The starting design is a 72-residue minibinder that lays helices 3 and 4 across a nuclear transport factor 2 family protein from the Bacteroidota/Chlorobiota group, possibly a single domain of it. Plausible as they may be, the structures and binding effects described here are all computed, and none is measured.

Target sequence: MANPQWVLDLLKSVDDNDSDKFVSFLTDDCEFKFGNADAVKGNANVKAAVEGFFGSIKGLKHSNIETIISGDVVVTPGLVTYTRHNGTTLSVNFCNLFRMKGDKIQNYNIYIDISQLYA

Starting binder sequence: SLASEAAELFDLLNNGDIKGAEKFVEKLDDKEFVEVLEKFIDQNEDKGDEERLERFIVLFVRAFREVKRRKQ

On helix 3, binder D30, F33, V34, L37 and I41 cover the target's strand residues I68, S70, V73, V75, L97 and Y111, while binder E38 pairs with target R99. On helix 4, binder I57, V58, V61 and F64 rest on target I68, P77, N93, F94, C95 and Y111. Binder E50, E51, E54 and R65 reach the edges of this site, including its loops. Every swap is made in the binder, and each mutant is compared with the reference, the best design up to that point.

F64I ranks far worse than the starting design. Binder F64 lies against target I68, whereas isoleucine only grazes it, and a new contact between binder F33 and target V75 does not compensate. The smaller, branched side chain probably lacks the reach and broad face of the ring.

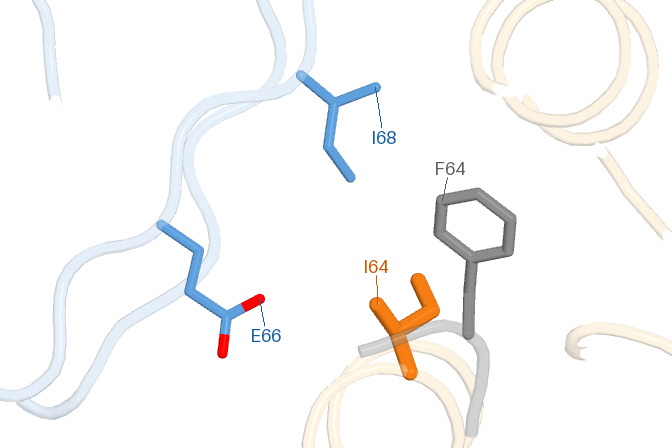
The F64I swap near target E66 and I68, with the old side chain in gray, the new one in orange and target residues in blue. Only one of the repeated predictions is pictured each time, with dashes for its possible hydrogen bonds; the text goes by what most predictions agree on, which may be fewer bonds.

Together, I41P, E54D and F64L are predicted to destabilize the complex severely. In the reference, these binder positions touch target Y111, the G35/Y111/I112 patch and I68, respectively. The mutant cannot be placed reliably, so its contacts are unknown. Proline can disrupt a helix and the other swaps shrink contacting side chains, but their effects cannot be separated.

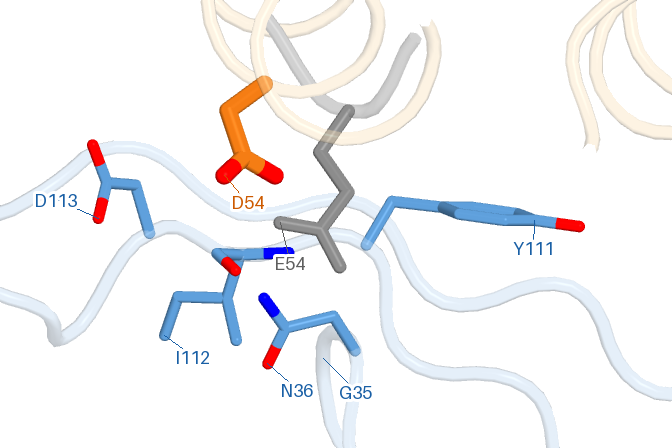
The E54D swap beside target G35, N36, Y111, I112 and D113.

With R62Y, the modelled interaction is essentially unchanged. The arginine on helix 4 hardly meets target N93, while tyrosine lies against target P77, G78 and N93 and hydrogen-bonds to the G78 backbone. Binder V58 also gains target Y111, and binder I57 loses target C95. The added contacts bring no net benefit, and the reference keeps its arginine.

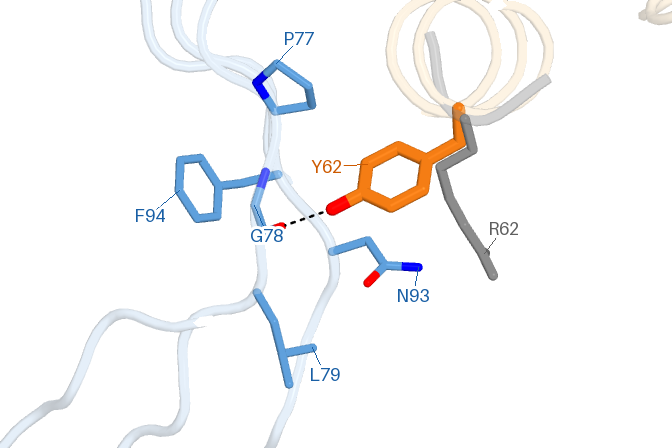
The R62Y swap with target P77, G78 and N93.

R65V gives a predicted gain. Binder R65 forms a salt bridge with target E66; valine gives this up but stays against E66 and also touches target I68. Binder R62 gains a hydrogen bond to target N93. A compact nonpolar group may suit the border of the I68 patch better than a long, flexible charged one. This mutant becomes the reference, and in it binder R69 pairs with target E66.

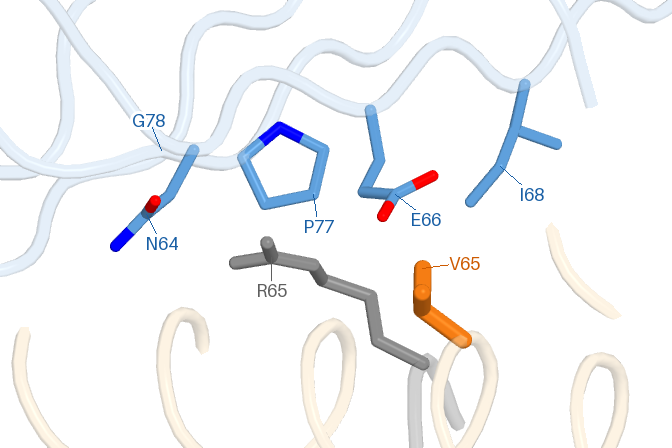
The R65V swap next to target E66, I68 and P77.

The modelled interaction gets weaker with I57V. In the current reference the isoleucine touches target Y111, and valine touches both Y111 and C95, so the direct contacts do not explain the loss. Subtle repositioning of helix 4 may contribute: binder E54 leaves target G35 and sits near the like-charged target D113, and binder R62 loses its hydrogen bond to target N93.

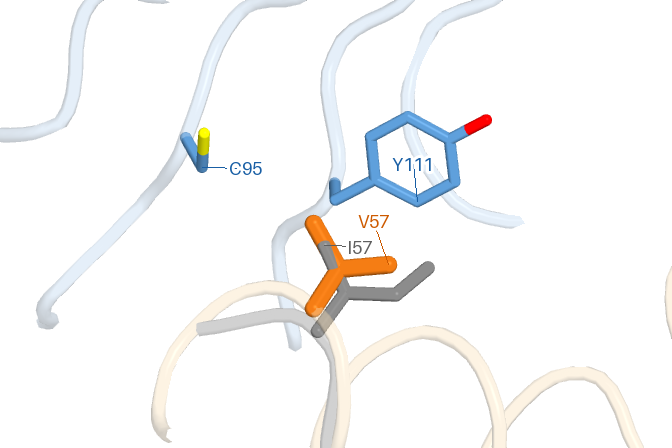
The I57V swap facing target C95 and Y111.

F33Y produces a large predicted loss. Either ring on helix 3 rests on target I68, but in the mutant binder E50, some distance away, loses its salt bridge to target K33 and its contact with target N36. The added hydroxyl may be hard to accommodate in nonpolar surroundings, disturbing how the binder sits.

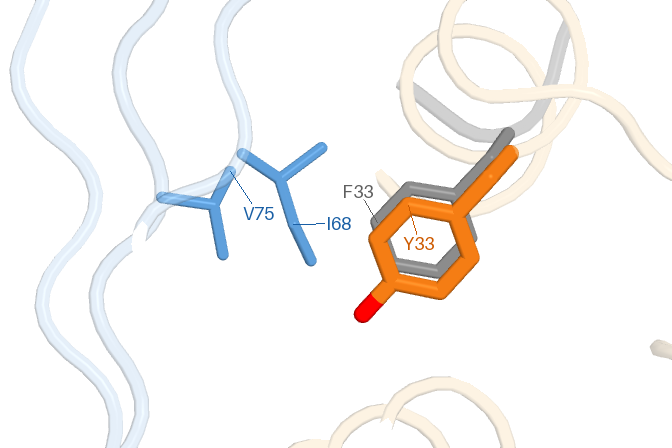
The F33Y swap near target I68 and V75.

F64Y is predicted to be harmful. Tyrosine keeps the contact with target I68, yet binder E54 parts from target G35 and the hydrogen bond from binder R62 to target N93 disappears. Since tyrosine costs less than isoleucine did in the starting design, the position appears to favor an aromatic ring, preferably one without a polar tip.

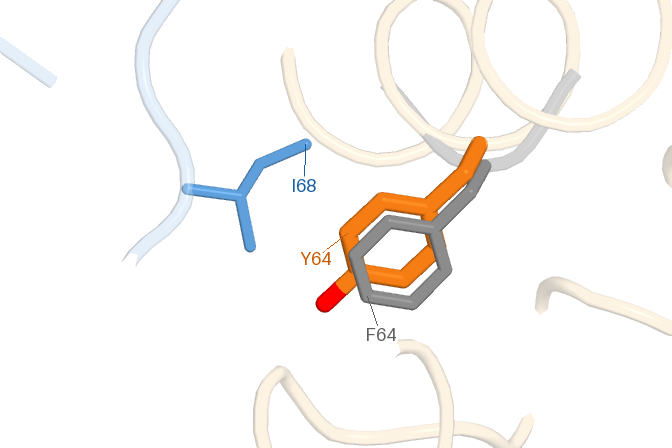
The F64Y swap against target I68.

The combination D30Q, E38V and E50H ranks about level with the reference, which stays in place. Binder Q30 keeps the aspartate's contact with target I68 and adds a hydrogen bond to the backbone of target I69. Binder V38 and H50 give up the salt bridges to target R99 and K33 and make only marginal contact. Either those bridges contribute little or the new hydrogen bond offsets their removal.

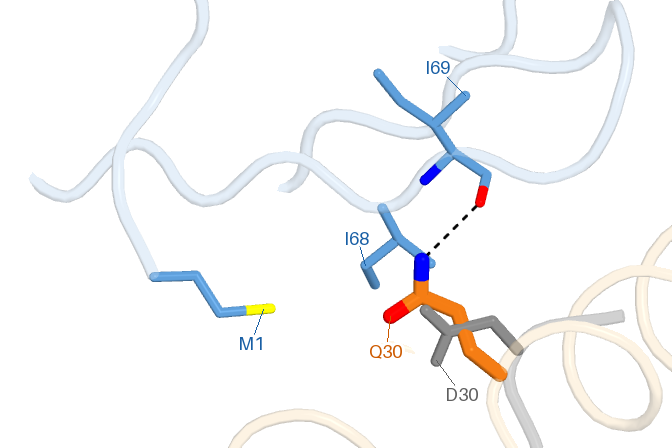
The D30Q swap with target M1, I68 and I69.

K31L, E51K and R62E are jointly predicted to be harmless, though not helpful, and are not kept. Binder position 31 only brushes target S70 with either side chain. Binder K51 removes a negative charge near target D113 but scarcely engages that loop. Binder E62 hydrogen-bonds to target N93 as the arginine does, which fits an amide's ability to both donate and accept. Elsewhere, binder L37 loses target L97.

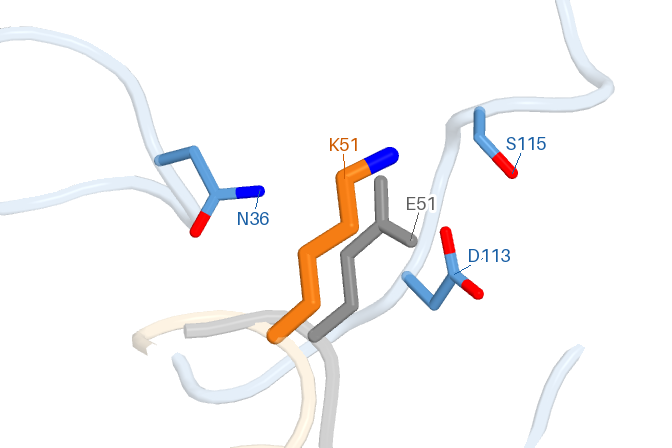
The E51K swap near target N36, D113 and S115.

A mutant carrying I41M, E54K and R69Q ranks far worse. Binder M41 adds target L97 to its contact with Y111. Binder K54 trades target G35 for hydrogen bonds to target N36 and the I112 backbone, while staying on Y111. Binder Q69 reduces the salt bridge with target E66 to a hydrogen bond, and binder E50 loses its contact with target N36. These mixed changes do not account for so large a drop or single out one swap.

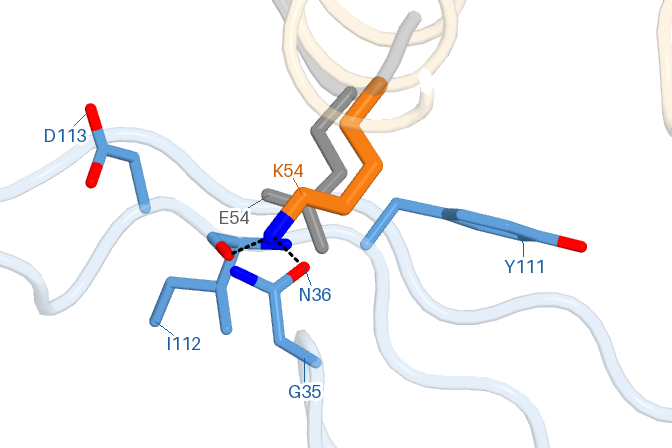
The E54K swap among target G35, N36, Y111, I112 and D113.

E50S makes no appreciable difference to predicted binding, so the glutamate stays. The serine on helix 4 gives up the salt bridge to target K33 and hydrogen-bonds to target N36, as binder E54 now does too. This isolated swap suggests that the bridge is replaceable, consistent with the neutral result for the mutant containing E50H.

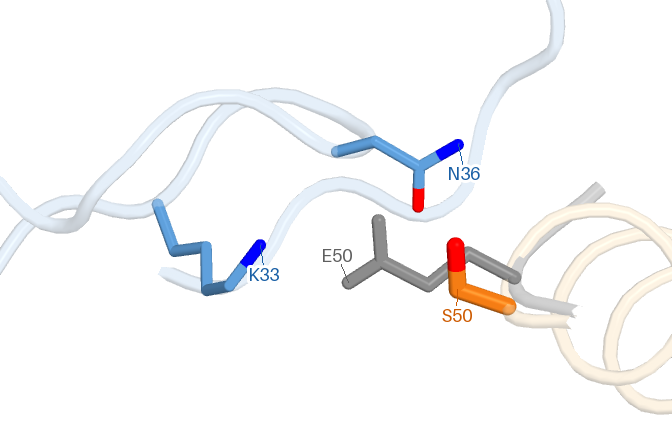
The E50S swap beside target K33 and N36.

D30E, F33Y and R69Q together are predicted to be very harmful. In the reference, binder D30 and F33 both touch target I68 and binder R69 pairs with target E66; no dependable arrangement emerges for the mutant. F33Y causes a large loss alone and could be sufficient here, leaving the roles of the other swaps open.

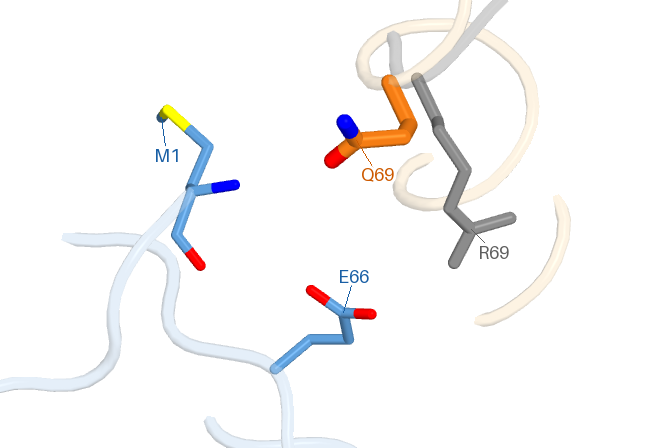
The R69Q swap near target M1 and E66, with the mutant laid onto the reference's pose.

The modelled interaction gets much weaker with E38Q, E51D and R62A. The swaps remove the charge that pairs with target R99, retain an acid at the position near target D113, and delete the side chain that hydrogen-bonds to target N93. The mutant's placement is too uncertain to read contacts from. Each position tolerates a different swap in earlier mutants, so the cause is unresolved.

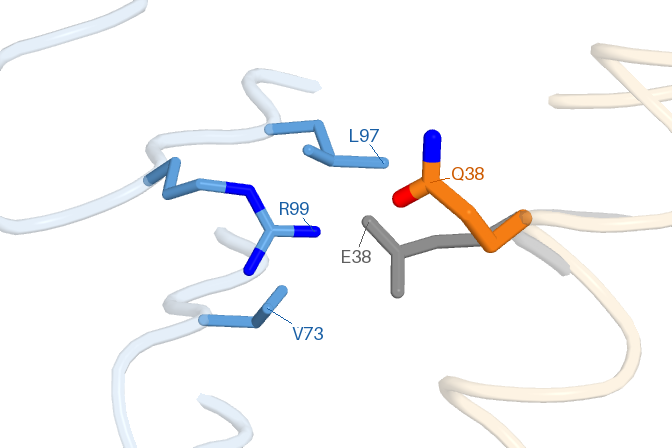
The E38Q swap near target V73, L97 and R99, with the mutant superposed on the reference's pose.

Combining E54W, I57R and K68F also leads to a large predicted loss. Binder E54 and I57 both lie on target Y111 in the reference, whereas binder K68 has no persistent partner. The mutant's binding geometry remains undetermined. A bulky ring and a long charged side chain may crowd the Y111 surface, although neither swap is tested alone.

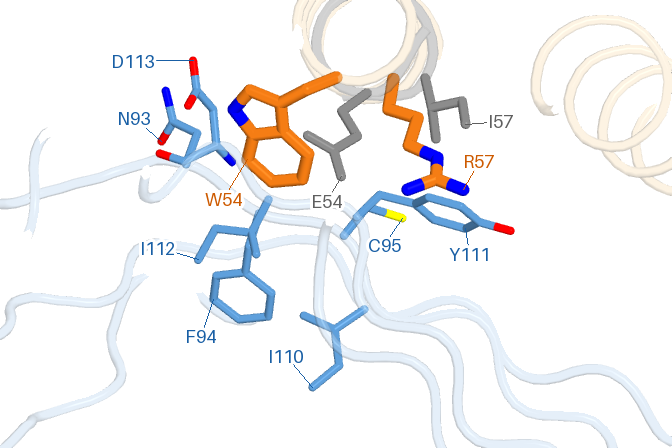
The E54W and I57R swaps around target C95, Y111, I112 and D113, with the mutant overlaid on the reference's pose.

E51N, L53F and E54N are together predicted to stabilize the complex. Binder N51 replaces an acid near target D113, touching that residue and hydrogen-bonding to target N36. Binder F53 reaches target Y111, where leucine makes no lasting contact. Binder N54 leaves target G35, stays on Y111, and hydrogen-bonds to N36 and the I112 backbone. Binder R55 also gains a salt bridge to target D113.

Neutral amides beside an acidic loop and a ring against a tyrosine are plausible reasons for the gain. No swap can take sole credit, however, and binder K54 makes similar hydrogen bonds in a much poorer mutant. All three swaps are carried into the new reference.

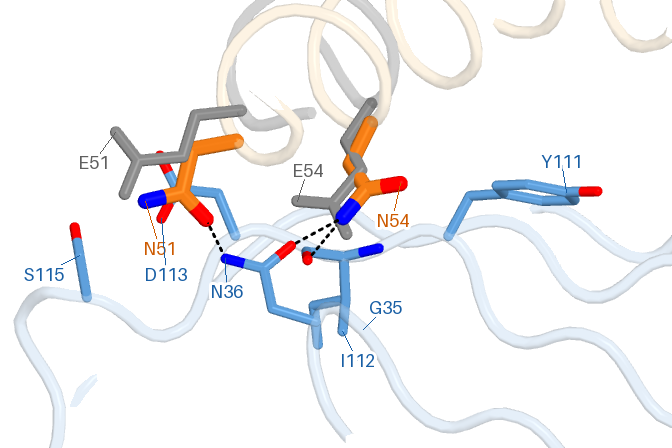
The E54N and E51N swaps with target N36, Y111, I112 and D113.

Against this reference, the set E38M, E50N and V61F ranks far worse. Binder M38 exchanges the salt bridge to target R99 for contact with target L97, and binder N50 loses target K33 and nearly loses N36. Binder F61 touches the same target residues as valine: V75, P77 and C95. Because both salt bridges are dispensable in an earlier mutant, crowding by the ring is a reasonable but unproven explanation.

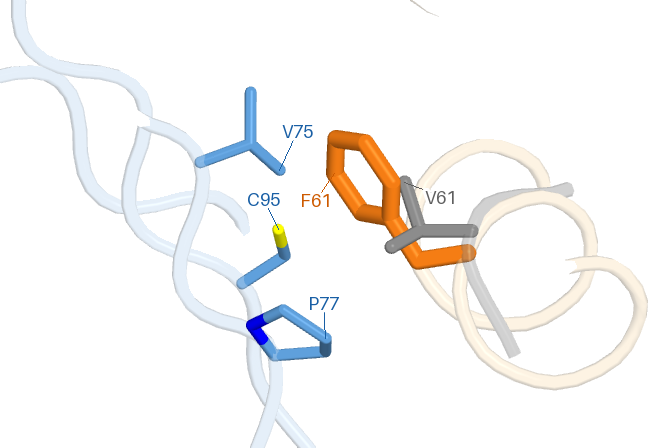
The V61F swap over target V75, P77 and C95.

E38V, I41S and K68P are predicted to destabilize the complex strongly. Binder V38 touches target V73 instead of pairing with R99, a role that binder D42 takes over. Binder S41 replaces nonpolar packing on target Y111 with a hydrogen bond. Binder V58 gains target Y111, while binder V61 loses target V75. Position 68 of the binder has no stable target contact either way, but proline could distort helix 4. That distortion or the lost isoleucine packing may underlie the result.

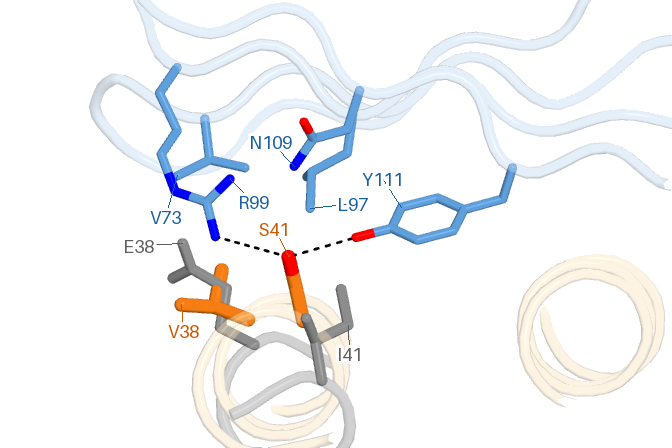
The I41S and E38V swaps near target V73, R99 and Y111.

The best design overall carries E51N, L53F, E54N and R65V. It ranks far better than the starting design, and its interface is predicted with confidence.

Final binder sequence: SLASEAAELFDLLNNGDIKGAEKFVEKLDDKEFVEVLEKFIDQNEDKGDENRFNRFIVLFVRAFVEVKRRKQ

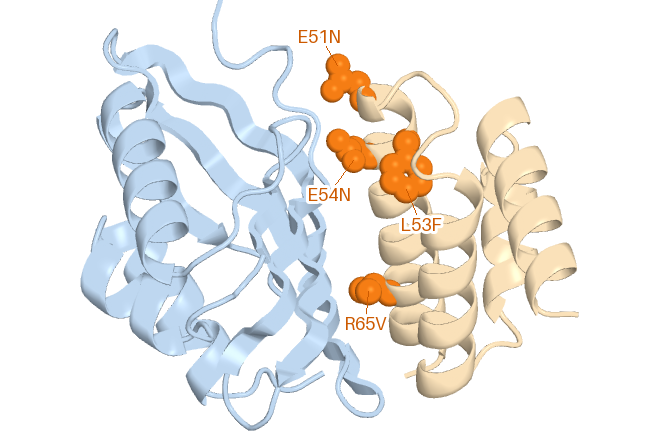
The final complex, with the target in pale blue, the binder in pale orange and side chains that differ from the start as orange spheres.

For this target, the predictions favor nonpolar coverage of the strands. Single swaps support phenylalanine at binder positions 33 and 64 against target I68, isoleucine at 57 against target Y111, and valine at 65 beside target E66. Binder V34, L37, I41, V58 and V61 complete this surface, though none is tested alone. Near target N36 and the Y111 to D113 stretch, the favored combination is asparagine at binder 51 and 54 with phenylalanine at 53, accompanied by binder R55 pairing with target D113. Binder positions 50 and 62 are more permissive.

The predictions argue against adding a hydroxyl to binder F33 or F64 and against shrinking F64 or I57. With less certainty, because the evidence comes from combined swaps, they also disfavor proline in the contacting helices, a large ring at binder 61, and bulky or charged replacements at binder 54 and 57.